Q: The target is the bacterial phosphocarrier protein HPr: MAERELTISNKLGLHARASAKLVQLASRYKAAVFISARGREVNAKSIMGLMLLAAPKGTPIKLRTDGEDADAALAAAVDLFERKFDEGE

The starting nanobody, numbered sequentially, is: QVQLVESGGGLVQPGGSLRLSCAASGSISSFFVMGWYRQAPGEQRESVASMYDKGFANYADSVKGRFTISRDNAKNTVALQMNSLKPEDTAVYYCHAKSMVDGFRREYWGQGTQVTVSS

This is the structural model for those sequences.
Amino acid sequence: MAERELTISNKLGLHARASAKLVQLASRYKAAVFISARGREVNAKSIMGLMLLAAPKGTPIKLRTDGEDADAALAAAVDLFERKFDEGE
Amino acid sequence: QVQLVESGGGLVQPGGSLRLSCAASGSISSFFVMGWYRQAPGEQRESVASMYDKGFANYADSVKGRFTISRDNAKNTVALQMNSLKPEDTAVYYCHAKSMVDGFRREYWGQGTQVTVSS
Repeated sequence: MAERELTISNKLGLHARASAKLVQLASRYKAAVFISARGREVNAKSIMGLMLLAAPKGTPIKLRTDGEDADAALAAAVDLFERKFDEGE
Repeated sequence: QVQLVESGGGLVQPGGSLRLSCAASGSISSFFVMGWYRQAPGEQRESVASMYDKGFANYADSVKGRFTISRDNAKNTVALQMNSLKPEDTAVYYCHAKSMVDGFRREYWGQGTQVTVSS
């Protein structure tokens, strides 16, 4: 089990396209991947869950992974956020 | 001691193609992500494409459908096939990689290779 706190930095936040990218990345790992924001925790492999968060830029979040490849899954998810989902802004 | 070395840049006409390559040298390490950034004169460095060790690839909107990233994890190499090049793609392209070492993320940059798209 691994976790990391960070702040959403891409302009549009966890909008539909960014959420889809996170789902696609997370789904490549065997570990469970969760994201918490504003008092909720949702499955990062579920587009429905991520859209319920709809967390904007500036929102503090926590990523949590659990499973065989949890450290790799966490590193990848953190990187996707840090590169702003390759949205340029 | 890890060094990223780019190759394949150059001058090309609009509509043309180039293939950039990047190889890691020095101490061998496992990268969980490799990719490409670019920087045009007077602009901020921007992400172009990335590929994670599990094969997920992501692209900037401006290059999606025209550029294809690929990697060989065994050789620690990453390549960028750039098709249908436009003058707006003119920039220095940087190889980029990240690894995890003892719980710490390490970030590596190449020296850059110039791509110029001009008639």

A: Every structure and binding outcome here is a computational prediction, not a measurement.

Q: True or false: K54D would cost the binder some binding.

A: True, predicted binding falls sharply. Binder K54, in CDR2, lies against target R28 and Y29, its backbone hydrogen-bonding to R28. With aspartate, no reliable complex emerges. The short acid may lose that packing and repel nearby target D69.

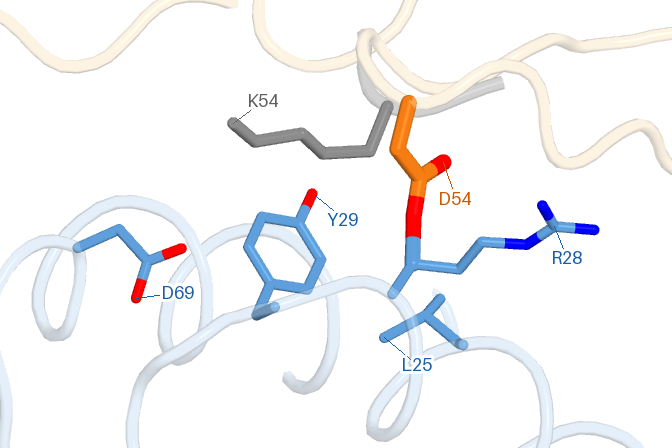
K54D beside target R28, Y29 and D69, with the old side chain gray, the new one orange and target residues blue. Here and below, any dashes link polar atoms that lie close in one sampled model; the discussion ignores those that don't recur across predictions.

Q: Would the binder bind better or worse after R105F?

A: Better, the prediction says. In CDR3, arginine forms a salt bridge with target E82 but sits near the positive R4. Phenylalanine instead rests on target A75 and V78, probably gaining by covering nonpolar surface and removing repulsion. This variant becomes the current lead.

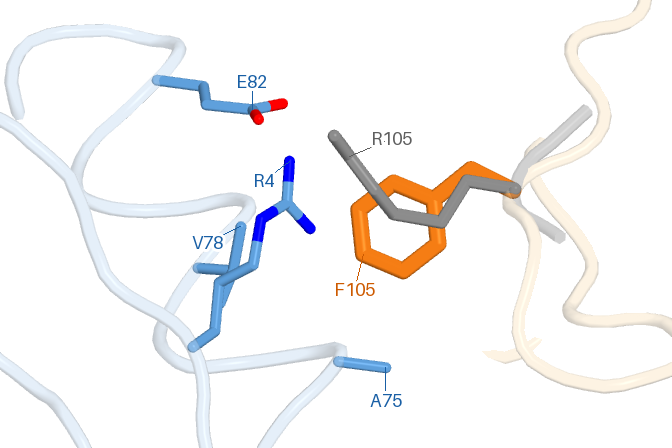
R105F with target R4, A75, V78 and E82.

Q: Would the Y59N variant bind weaker than the current lead, or stronger?

A: Probably neither; the predictions are roughly equal. Either side chain at this CDR2 position only grazes target K21 and D86. Tyrosine stays.

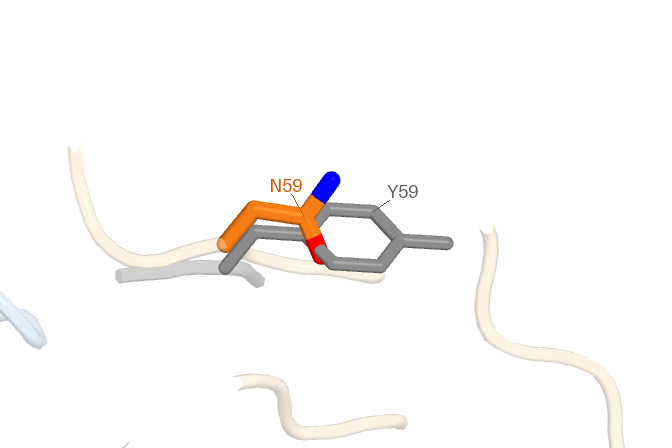
Y59N, with no target residue close enough to draw.

Q: Will the target be bound less tightly after G55W?

A: Yes, far less tightly, as modelled. The CDR2 glycine just brushes target R28, and tryptophan leaves no dependable binding pose. The loop may need glycine's small size or backbone freedom.

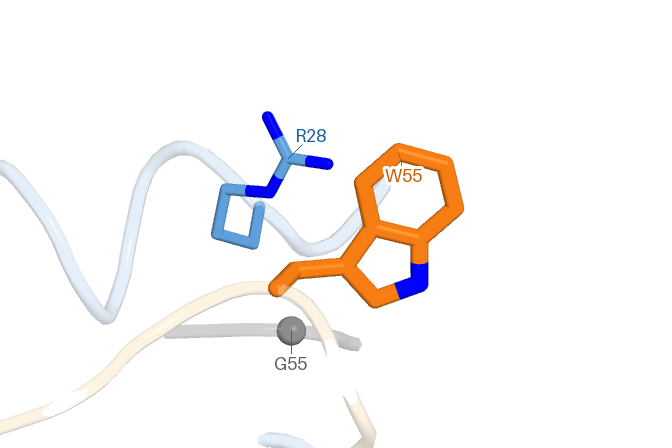
G55W near target R28.

Q: Can I order K98R without worrying about losing binding?

A: Yes, binding is predicted to improve, so it joins the current lead. Both residues, in CDR3, form salt bridges with target D79 and E82, but arginine's broad guanidinium group may span them better. Binder N58 also regains a hydrogen bond to the backbone of target F85, lost with R105F.

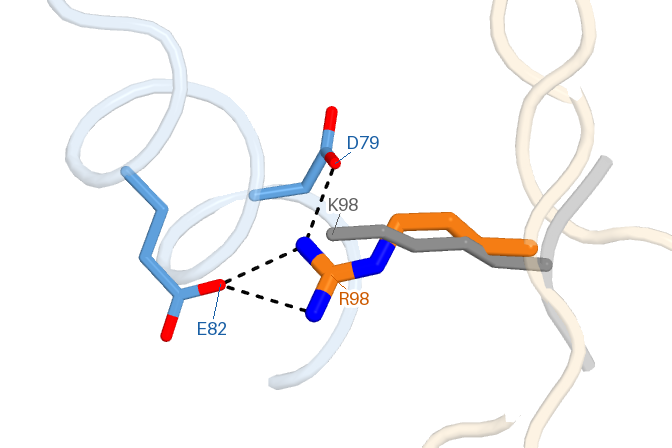
K98R with target D79 and E82.

Q: True or false: D53P would sacrifice binding.

A: True, the computed loss is large. Binder D53 hydrogen-bonds to target Y29, which proline cannot do. Binder F32 also loses contact with target A76 while other packing appears, suggesting that the rigid ring in CDR2 shifts the fit.

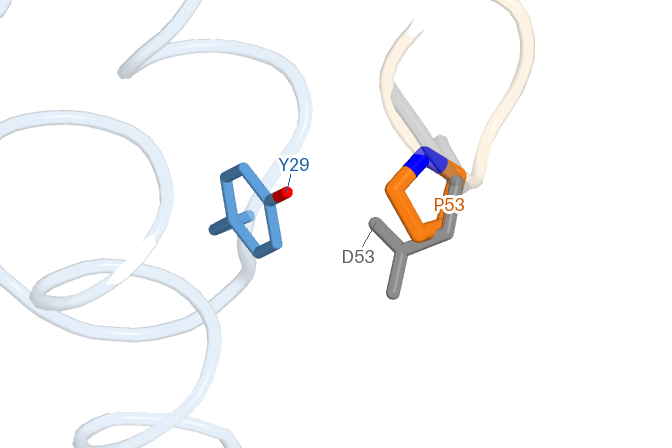
D53P beside target Y29.

Q: Is binding better or worse with G103S?

A: Neither, it is expected to be similar. This CDR3 glycine only skims target R4, and serine makes no lasting contact. Glycine is kept.

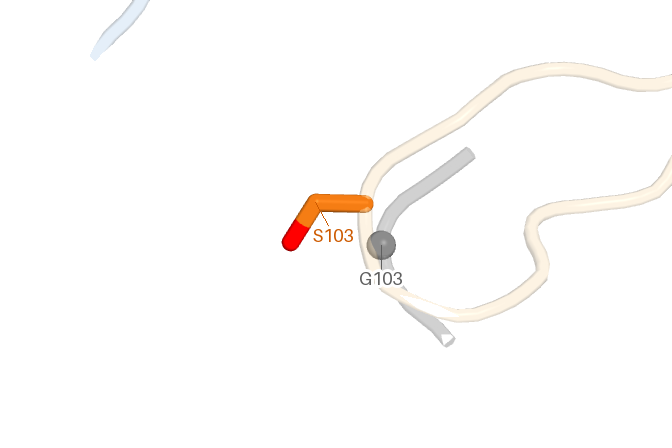
G103S, with no target residue within drawing range.

Q: Would the Y52W variant bind weaker or stronger?

A: Much weaker, the prediction suggests. Binder Y52, in CDR2, nestles against target L25, A76 and D79, hydrogen-bonding to D79, R83 and the L80 backbone. Tryptophan still packs and bonds to D79, but loses the bonds to R83 and L80. Tyrosine's shape and hydroxyl seem to suit this site.

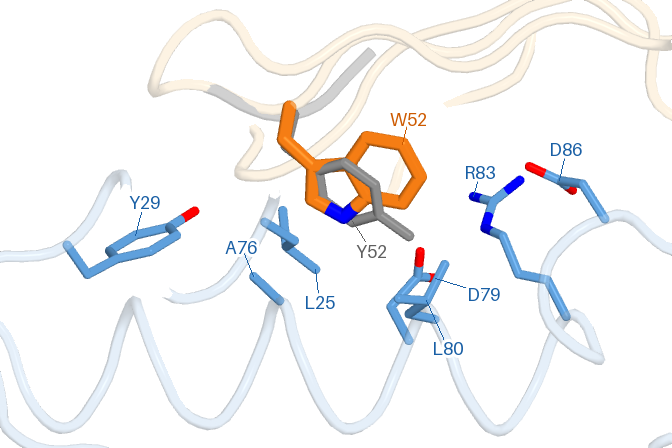
Y52W among target L25, A76, D79, L80 and R83.

Q: Will the target be held less tightly after Y52M?

A: Yes, predicted binding drops steeply, with no credible pose. Methionine has neither ring nor hydroxyl, so hydrophobicity alone appears insufficient here. Tyrosine remains.

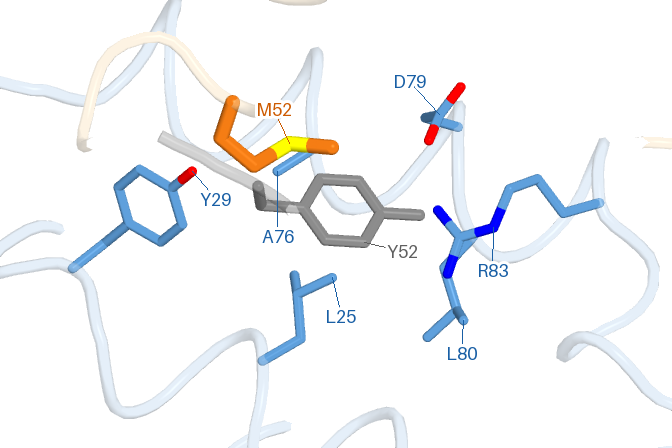
Y52M among target L25, A76, D79, L80 and R83.

Q: Can I order M100Y without risking binding?

A: Yes, modelled binding improves, and the replacement is carried forward. In CDR3, methionine touches target A75, while tyrosine reaches D71 too. Binder F105 now also lies against target R4. Wider coverage of this helical surface plausibly explains the gain.

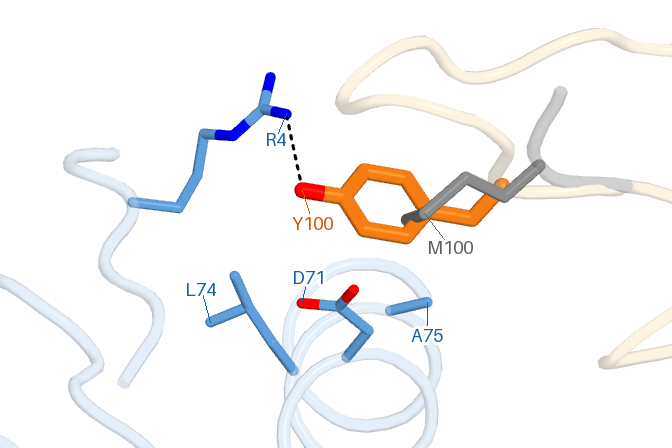
M100Y with target R4, D71, L74 and A75.

Q: True or false: V33A would cost some binding.

A: True, and the predicted drop is large. Binder V33, in CDR1, only lightly touches target D79 and R83, and alanine just brushes D79. Binder Y52 loses its hydrogen bond to target R83, while binder Y37 gains contact there. Valine may brace its neighbours, but the contacts hardly explain so large a loss.

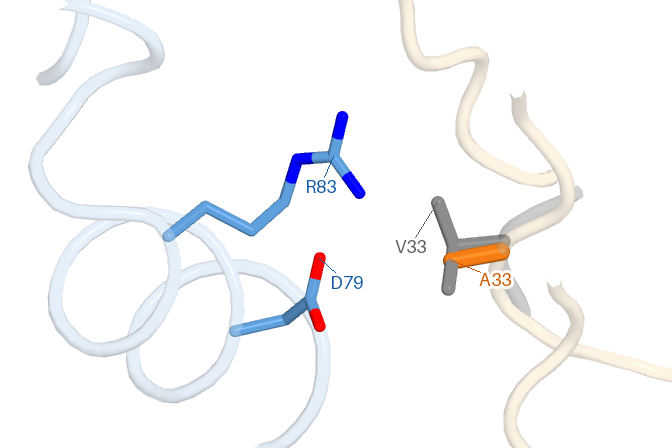
V33A near target D79 and R83.

Q: Would binding be better or worse after S50Y?

A: Better, as computed, making this the current lead. Tyrosine keeps the CDR2 serine's hydrogen bond to target D86 and adds packing against R83 and D86. That apparently outweighs the hydrogen bonds lost from binder S47 to both residues and from binder Y52 to R83.

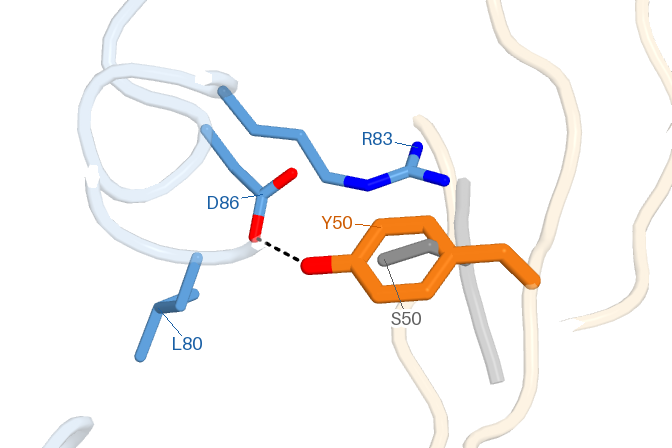
S50Y with target L80, R83 and D86.

Q: Would the F105R variant bind weaker than the current lead, or stronger?

A: Far weaker, by prediction. Arginine restores the salt bridge to target E82, but gives up packing on R4, A75 and V78 and puts positive charge beside R4 again. The ring seems worth more than the salt bridge, and it stays.

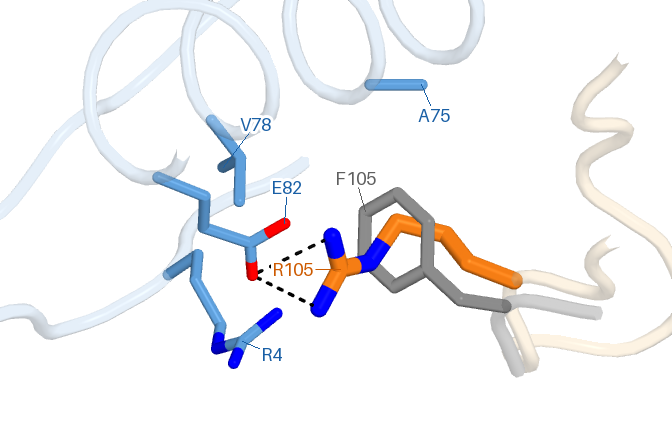
F105R with target R4, A75, V78 and E82.

Q: Will the target be bound less tightly after F56T?

A: No, about equally tightly in the model. The CDR2 phenylalanine covers target K21, Q24 and L25, whereas threonine merely grazes R28. Binder N58 loses its hydrogen bonds too, though a new salt bridge from binder K54 to target D69 may compensate. Phenylalanine is retained.

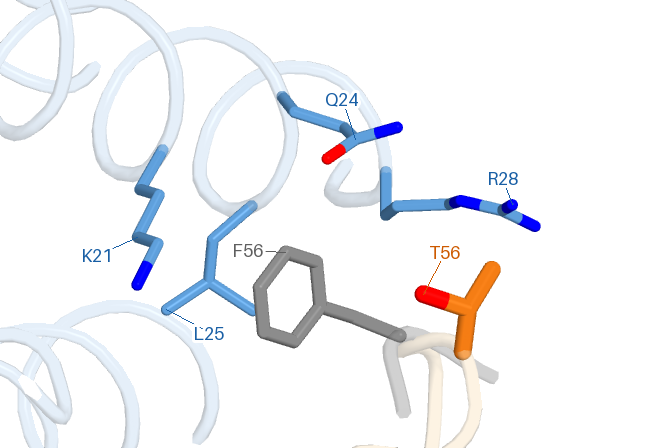
F56T with target K21, Q24, L25 and R28.

Q: Can I order N58S without worrying about binding?

A: Yes, predicted binding holds steady. Serine preserves this CDR2 position's hydrogen bonds to target K21 and D86, giving up packing on D86. The current lead keeps asparagine.

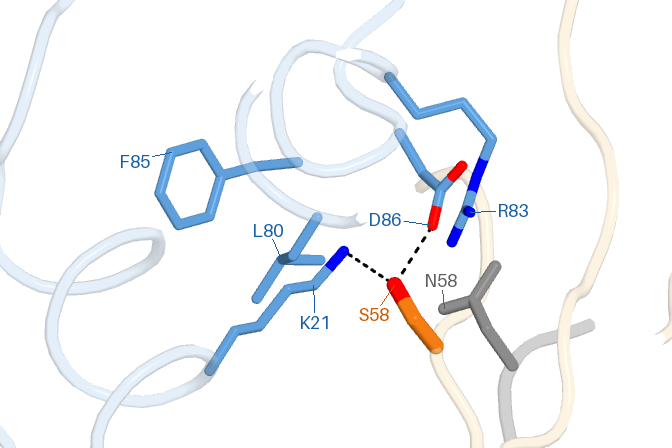
N58S with target K21 and D86.

Q: True or false: F105W would cost the binder some binding.

A: True, predicted binding declines. Tryptophan still covers target A75 and V78 but loses contact with R4, and binder N58 loses its hydrogen bond to target K21. The larger ring probably fits less well.

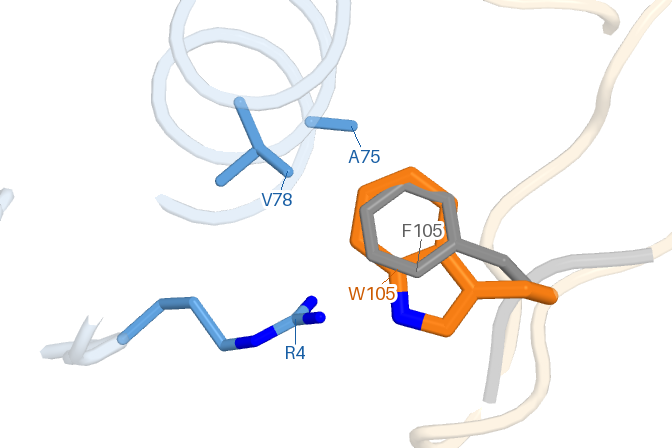
F105W with target R4, A75 and V78.

Q: Which design is best overall?

A: The one carrying S50Y, K98R, M100Y and R105F, predicted to bind far better than the start: QVQLVESGGGLVQPGGSLRLSCAASGSISSFFVMGWYRQAPGEQRESVAYMYDKGFANYADSVKGRFTISRDNAKNTVALQMNSLKPEDTAVYYCHARSYVDGFFREYWGQGTQVTVSS

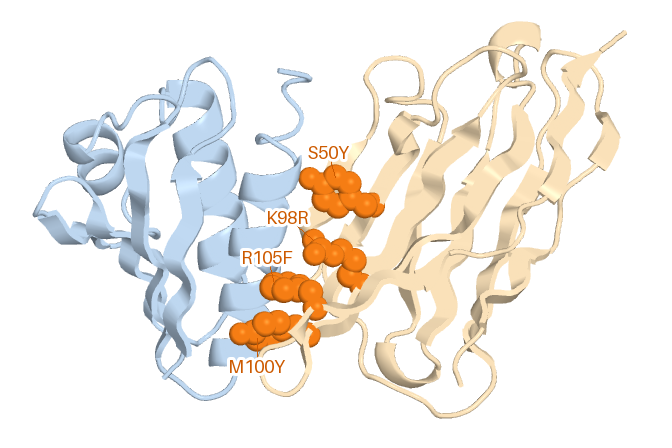
The whole final complex, target pale blue and binder pale orange, with side chains that differ from the start as orange spheres.

Q: What does this target want from a binder?

A: The predictions favor well-fitted aromatic rings on a mostly helical face. Binder Y52 combines packing at target L25 and A76 with hydrogen bonds to D79 and the L80 backbone. Binder Y50 covers target R83 and D86, while binder F32, Y100 and F105 gather around target A75. Positive charge suits binder position 98, where arginine meets target D79 and E82.

They also favor keeping binder V33, K54, G55 and D53, which hydrogen-bonds to target Y29. Binder positions 56, 58, 59 and 103 tolerate the replacements tried. They argue against arginine or tryptophan at binder position 105, tryptophan or methionine at 52, alanine at 33, and proline at 53, aspartate at 54 or tryptophan at 55.